# Side-chain replacements in a minibinder for a Bacteroidota N-acetyltransferase domain

The target is an N-acetyltransferase domain-containing protein from Bacteroidota.

Target sequence: MPEIILKLEHCTLRPFTWADAKSLAKYANHYQVAAFLRPSFPQPFTRNDAEEYIYFCMHAQDAIVLAVQVNDEAIGSIGVQLVTFKGKQTWELGYWIGFPFWHKGIMNEAVKNFVRYLTSYLKTNEIIAKVYNLNIASIKVLQNNGFVRINSAETTRIRTGQLAEEWVFIKKL

Starting binder: MAGLGARLSRAERRRIRRIIRRALARRLPGALTPEMERLLREADESPEAFDRFVDHLYATAFRELFDAYFDWGRRR

Predicted complex (target, then binder):
């Protein structure tokens, strides 16, 4: 895969580097960041987890995962992973950013431009995303970017112990 | 195209080896078979030996380790 760098108004999307381990461990290691991510996402998120994360982003098969950079620090992550959805291969969008950077329009800008890039780069005609229904902020980011809800999973218990549904969104490109 | 081992410094190959051994021990210890242990030891000997380790990792464990961090909502 070619090296992808998207310089945007409020952030830069770029490949991870080993130097990102310190900031990644700092910003990923927050209860509220982990609350709506899959239970397998580490909490606490250590420097060792950051090194593993960076390795997998650098060397992923069938995925593209970029650092969200603000002020020369990796403060979050955005990516797509090739998955099987309803019997066919589909790209699934995922993202997170550190708690201090929430509600500033950063992820909305990141998703908009990343998806636009992927439309050209991957030659794909659709992208899905999955989000817990309790994650109102993420749902708004998806809706603002033209994703439409198409499915709900059964109720599940998320990391906080709360009951939630996992909603599936799709964007046709 | 040249293999990954030839594109990395020896220091970076050693870093990756350490990271992966630690990840397997913590998250997927069943993948630390005698064959994987041998490949991990040999990975420092040459870029080609590193590539054999990486090929085995991809065939046996990479996706499962990757999914622990990046399974955004995947269900089986």
């Amino acid at each position: 895969m070619p090296e992808i760098i998207l310089k945007l108004e409020h952030c830069t999307l770029r490949p991870f580097t080993w130097a990102d381990a310190k900031s990644l461990a700092k910003y990923a290691n927050h209860y509220q960041v982990a609350a709506f991510l899959r239970p397998s996402f580490p909490q606490p998120f250590t420097r060792n987890d950051a090194e593993e994360y960076i390795y997998f982003c650098m060397h992923a098969q069938d995925a593209i995962v970029l650092a969200v950079q603000v002020n020369d620090e990796a403060i979050g992550s955005i990516g797509v992973q090739l998955v099987t959805f309803k019997g066919k291969q589909t790209w699934e969008l995922g993202y997170w950013i550190g708690f201090p950077f929430w509600h500033k329009g950063i992820m909305n800008e990141a998703v908009k431009n990343f998806v636009r890039y992927l439309t050209s780069y991957l030659k794909t005609n659709e992208i899905i995303a999955k989000v817990y229904n309790l994650n109102i902020a993420s749902i708004k980011v998806l809706q603002n970017n033209g994703f439409v809800r198409i499915n709900s999973a059964e109720t599940t218990r998320i990391r906080t112990g709360q009951l939630a549904e996992e909603w599936v969104f799709i964007k046709k490109l | 195209m040249a293999g990954l081992g030839a594109r990395l410094s020896r220091a970076e190959r050693r870093r990756i080896r350490r990271i992966i051994r630690r990840a397997l021990a913590r998250r997927l210890p069943g993948a630390l078979t005698p064959e994987m242990e041998r490949l991990l030891r040999e990975a420092d000997e040459s870029p080609e030996a590193f590539d054999r380790f990486v090929d085995h990792l991809y065939a046996t464990a990479f996706r499962e380790l990757f999914d622990a961090y990046f399974d955004w909502g995947r269900r089986r």

Every structure here is a model, and every statement about binding is a prediction from a computed score rather than a measurement.

## Step 1: R27N

Computed binding goes down with R27N. On the binder's first helix, R27 forms salt bridges with the target's D49 and E52, whereas asparagine only grazes E52. A shorter, neutral side chain probably lacks the reach and charge that this acidic patch favors. The starting design remains the parent.

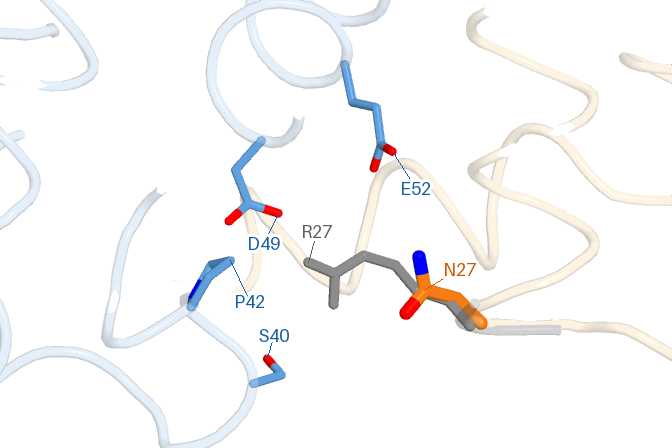
R27N near target S40, P42, D49 and E52, with the old side chain in gray, the new one in orange and target residues in blue. Here and below, any dashes link polar atoms that lie close in one sampled model; the description keeps to bonds found in a majority of the models.

## Step 2: F70A

F70A leaves predicted binding about level. In the binder's fourth helix, F70 rests against target Y53, C57 and V65, while alanine merely brushes F56 and Q81. The binder also repositions, and its F66 picks up target E52 and Y55, which may offset the missing ring. The replacement is not kept.

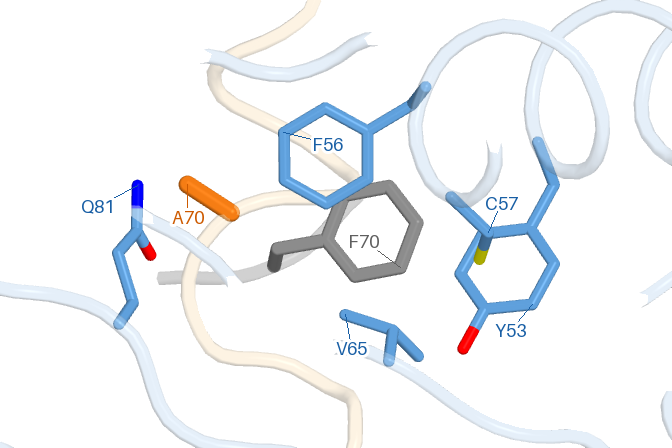
F70A with target Y53, F56, C57, V65 and Q81.

## Step 3: D71T

The score hardly responds to D71T. Aspartate at this fourth-helix position only skims target R38 and Q81, so there seems little to lose. Threonine leans on target L37 instead, to no clear benefit, and the parent stands.

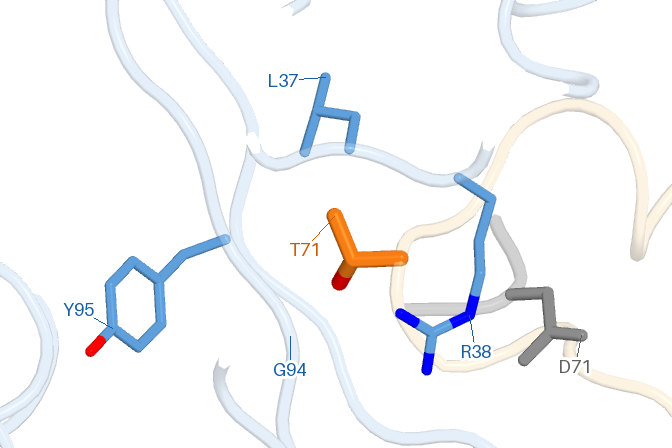
D71T with target L37, R38, G94 and Y95, the old binder overlaid on the new pose.

## Step 4: L65M

L65M is on a par with the parent by the score. Both leucine and methionine lie against target F56 from the fourth helix, and one flexible hydrophobic side chain apparently serves as well as the other. Leucine stays.

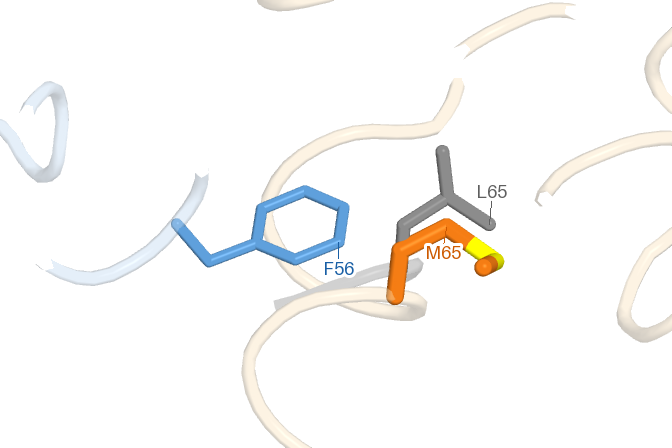
L65M beside target F56.

## Step 5: L65Q

L65Q is predicted to impair binding severely. Glutamine holds no lasting contact with the target, giving up leucine's place against F56. Elsewhere, binder E12, R22 and R63 lose polar interactions, though D71 gains a salt bridge to target R38.

Glutamine is close to methionine in size, so polarity is the likely problem: a nonpolar side chain suits the F56 ring better than an amide. The replacement is dropped.

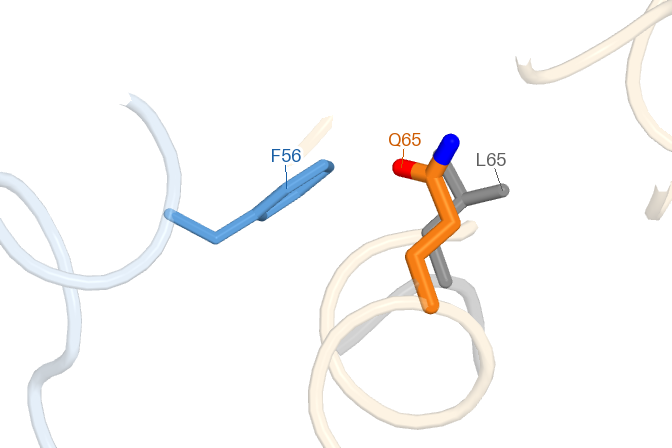
L65Q beside target F56.

## Step 6: F66L

With F66L, computed binding holds roughly steady. The binder's phenylalanine, also in the fourth helix, touches target F56, A60, A63 and Q81, and leucine retains only F56 and A60. Binder F70 moves onto A60 and A63, perhaps compensating for the smaller side chain. The parent is unchanged.

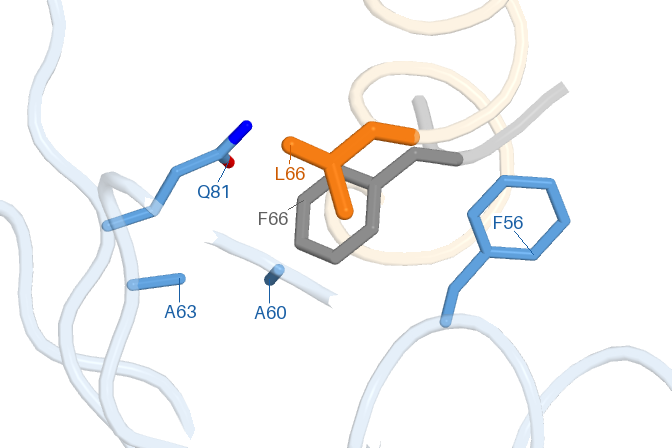
F66L with target F56, A60, A63 and Q81.

## Step 7: A68I

Computed binding goes up with A68I. The fourth-helix alanine offers a backbone hydrogen bond to target S40. Isoleucine preserves it, adds a backbone-to-backbone bond with F41 and nestles against P42.

The larger hydrophobic side chain plausibly seats the helix better on this target loop, even though binder R22 loses its salt bridge to target E52. This design becomes the parent.

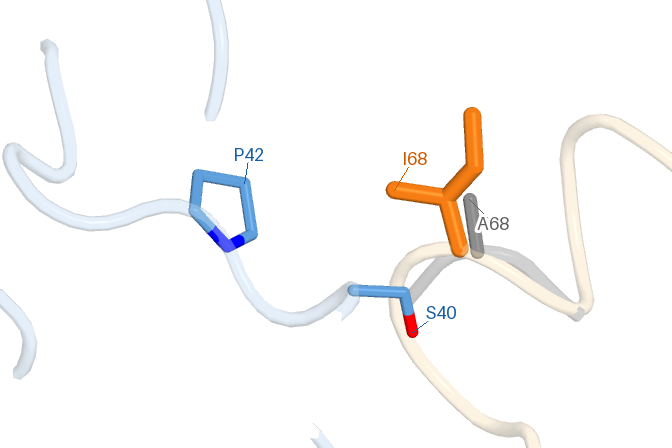
A68I with target S40 and P42.

## Step 8: F70Y

F70Y is inferior to the new parent by the score. Tyrosine keeps target V65 but leaves Y53 and C57, turning to hydrogen-bond with the backbone of G79, V80 and Q81. Binder I68 also loses its bond to target F41.

The hydroxyl may draw the ring away from a nonpolar site that suits it, a cost the new hydrogen bonds do not seem to repay. Phenylalanine is retained.

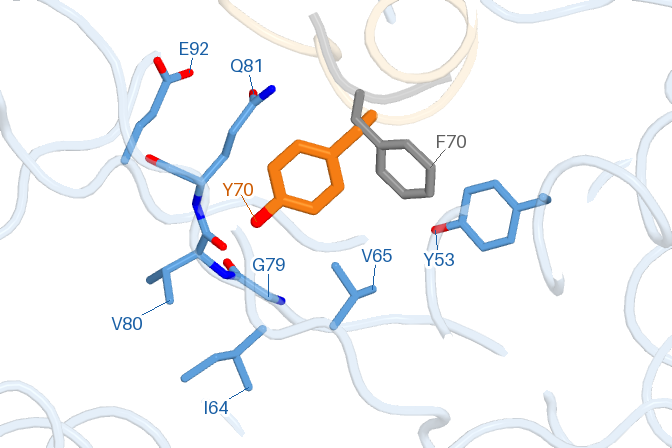
F70Y with target Y53, V65, G79, V80 and Q81.

## Step 9: F66W

F66W is predicted to improve binding. Tryptophan covers target F56, A60 and A63 as phenylalanine does, and turns the contact with Q81 into a hydrogen bond. An indole combines a broad nonpolar face with a hydrogen-bond donor, which may suit this partly polar site. The new parent carries A68I and F66W.

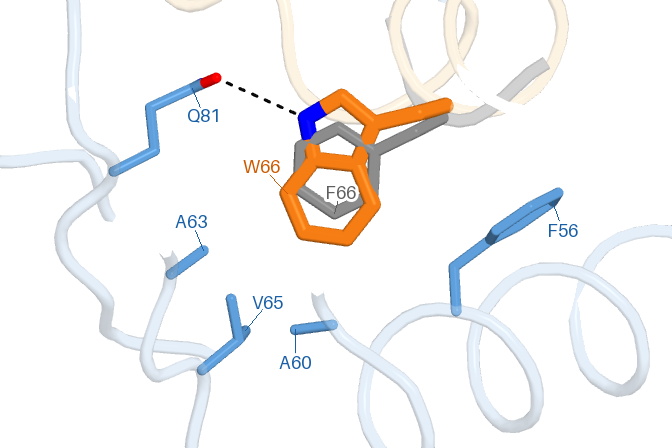
F66W with target F56, A60, A63, V65 and Q81.

## Step 10: F70L

Computed binding falls with F70L. Leucine reaches only target F56, giving up phenylalanine's contacts with Y53, C57 and V65 and the backbone hydrogen bond to Q81. The binder also settles in a different position.

Hydrophobicity alone seems insufficient here. Size is not a full explanation either, since the smaller alanine was tolerated in an earlier parent. The replacement is discarded.

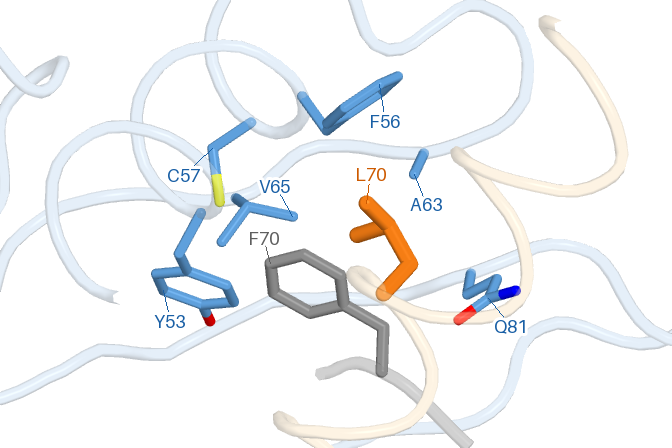
F70L with target Y53, F56, C57, V65 and Q81.

## Step 11: L57F and W66Q

Together, L57F and W66Q are superior to the parent by the score. In the binder's third helix, L57 by now scarcely reaches target Y55, while phenylalanine lies against both Y55 and F56. Glutamine at binder position 66 keeps target F56 and trades A60, A63 and Q81 for Q61, hydrogen-bonding to its backbone.

The binder's placement changes as well, bringing its I19 onto target Y55 and restoring the salt bridge from its R22 to target E52. The added aromatic contact and the new hydrogen bond could each help, but neither replacement is tested alone. Both join A68I in the parent.

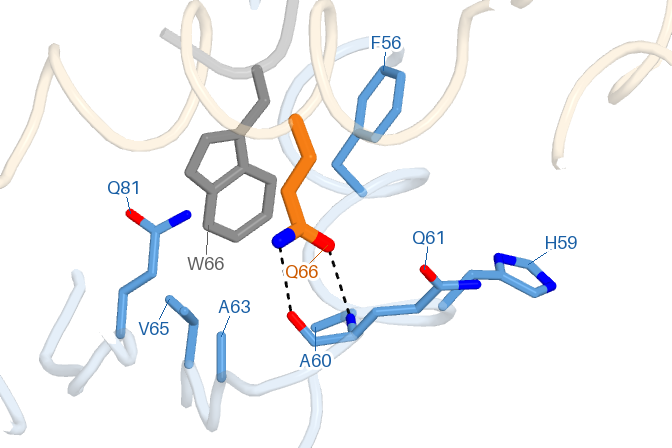
W66Q with target F56, A60, Q61, A63 and Q81.

## Step 12: F70G

F70G sends computed binding down. In this parent, binder F70 is surrounded by target F56, C57, A60, A63, V65 and Q81, and glycine leaves just a faint touch on Q81. Binder F57 and F62 also let go of target Y55.

Emptying the site probably hurts in this pose, and glycine may also loosen the helix more than alanine would. F70 stays.

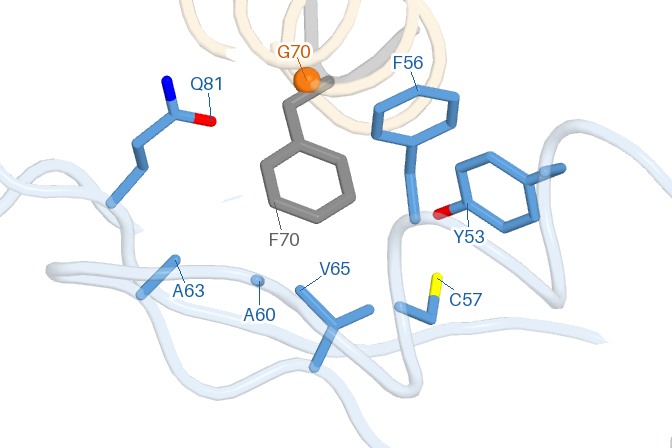
F70G with target F56, C57, A60, A63, V65 and Q81.

## Step 13: I19T

I19T makes no real difference to predicted binding. From the first helix, isoleucine spans target W18, E51, E52 and Y55, while threonine meets only E52. The contacts do not explain why so much can be lost so cheaply. The parent keeps I19.

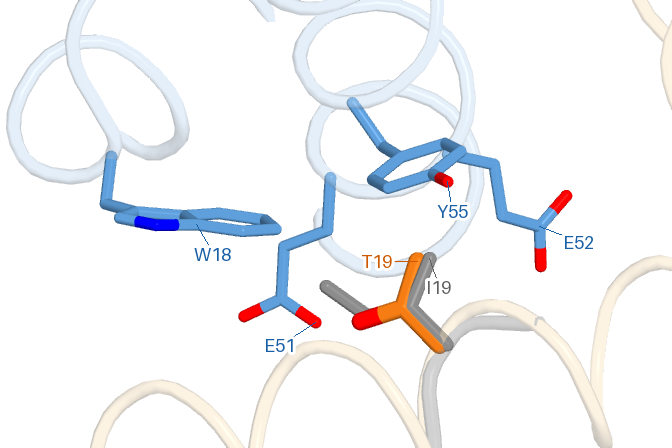
I19T with target W18, E51, E52 and Y55.

## Step 14: R75Q

By the score, R75Q ties with the parent. In the binder's tail, arginine makes only glancing contact with target F36, L37, K130 and E166. Glutamine sits against L37 and Y95, hydrogen-bonding to N135 and the Y95 backbone. Such bonds may be worth little at a flexible chain end, and the replacement is not adopted.

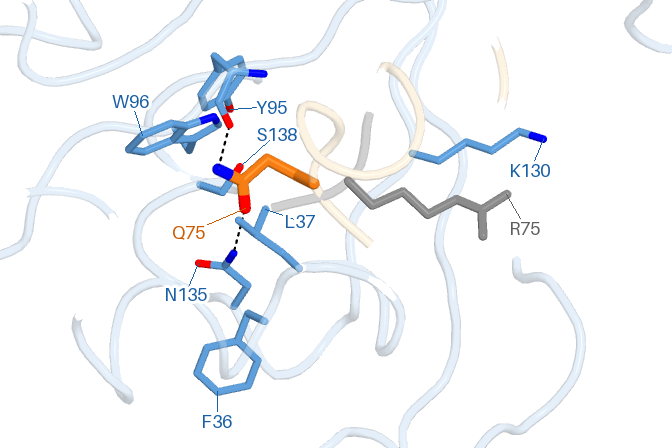
R75Q with target F36, L37, Y95, K130 and N135.

## Step 15: Y58H

Computed binding stays much the same with Y58H. The third-helix tyrosine is only loosely in touch with target Y55, H59 and Q61. Histidine hydrogen-bonds to Y55, but binder I19 loses contact with that same residue, so the effects may cancel. Y58 remains.

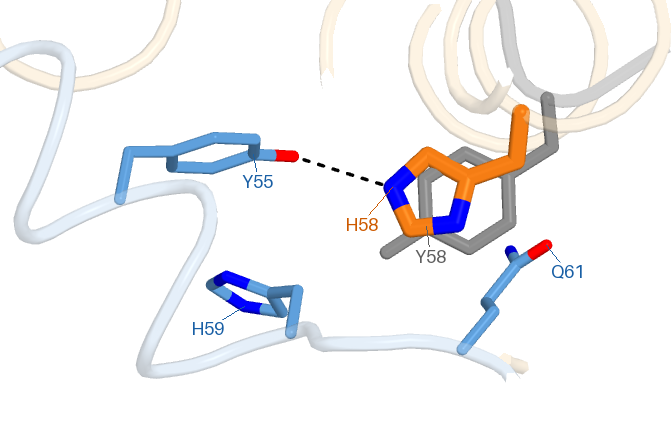
Y58H with target Y55, H59 and Q61.

## Step 16: D71A

D71A is predicted neither to improve nor to impair binding appreciably. In this parent, binder D71 forms a salt bridge with target R38, and alanine still touches R38 without the charge pairing. Together with the earlier threonine result, this suggests that the acid is dispensable. The parent is again retained.

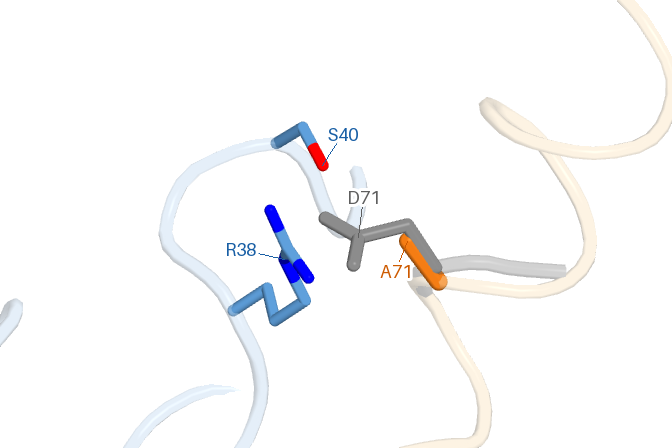
D71A with target R38 and S40.

## The resulting design

The best design comes from step 11 and differs from the start by L57F, F66Q and A68I. Its computed binding is far superior to the starting binder's, and its interface is predicted with confidence.

Final binder: MAGLGARLSRAERRRIRRIIRRALARRLPGALTPEMERLLREADESPEAFDRFVDHFYATAFRELQDIYFDWGRRR

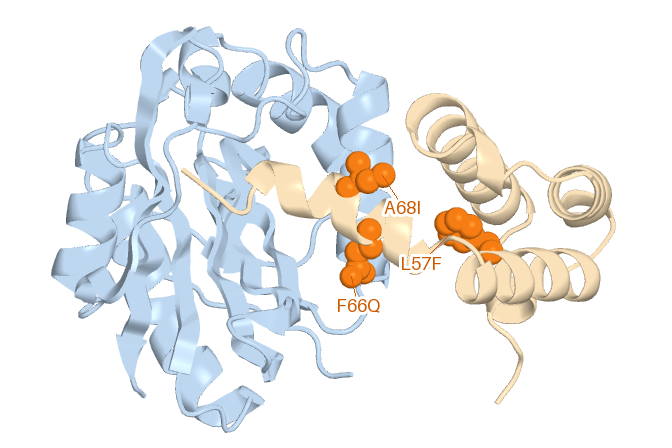
The final complex, with the target in pale blue, the binder in pale orange and the side chains that differ from the start as orange spheres.

## What this target wants from a binder

The predictions favor hydrophobic cover over target Y55 and F56. In the final model, binder I16, I19, I20, F57, F62, L65 and Y69 supply it, although position 19 tolerates threonine. Position 65 takes leucine or methionine, and polar glutamine there is strongly disfavored.

At binder position 70, the predictions favor phenylalanine, lodged beside target C57 and V65. Tyrosine, leucine and glycine all lower computed binding, while alanine breaks even only in an early, repositioned model.

The acidic patch of target D49, E51 and E52 is best met by long, positive side chains, here binder R22, R26 and R27. Only R27 is tested, and asparagine there is one to avoid.

Binder position 68 favors isoleucine over alanine, although the contacts that accompany that gain are absent from the final model, where binder W72 lies along target S40, F41 and P42. Position 66 does well with side chains that both touch target F56 and offer a hydrogen bond: tryptophan, or glutamine when paired with F57. Binder positions 58, 71 and 75 tolerate the replacements tried, and an extra polar contact at these sites brings no clear predicted gain.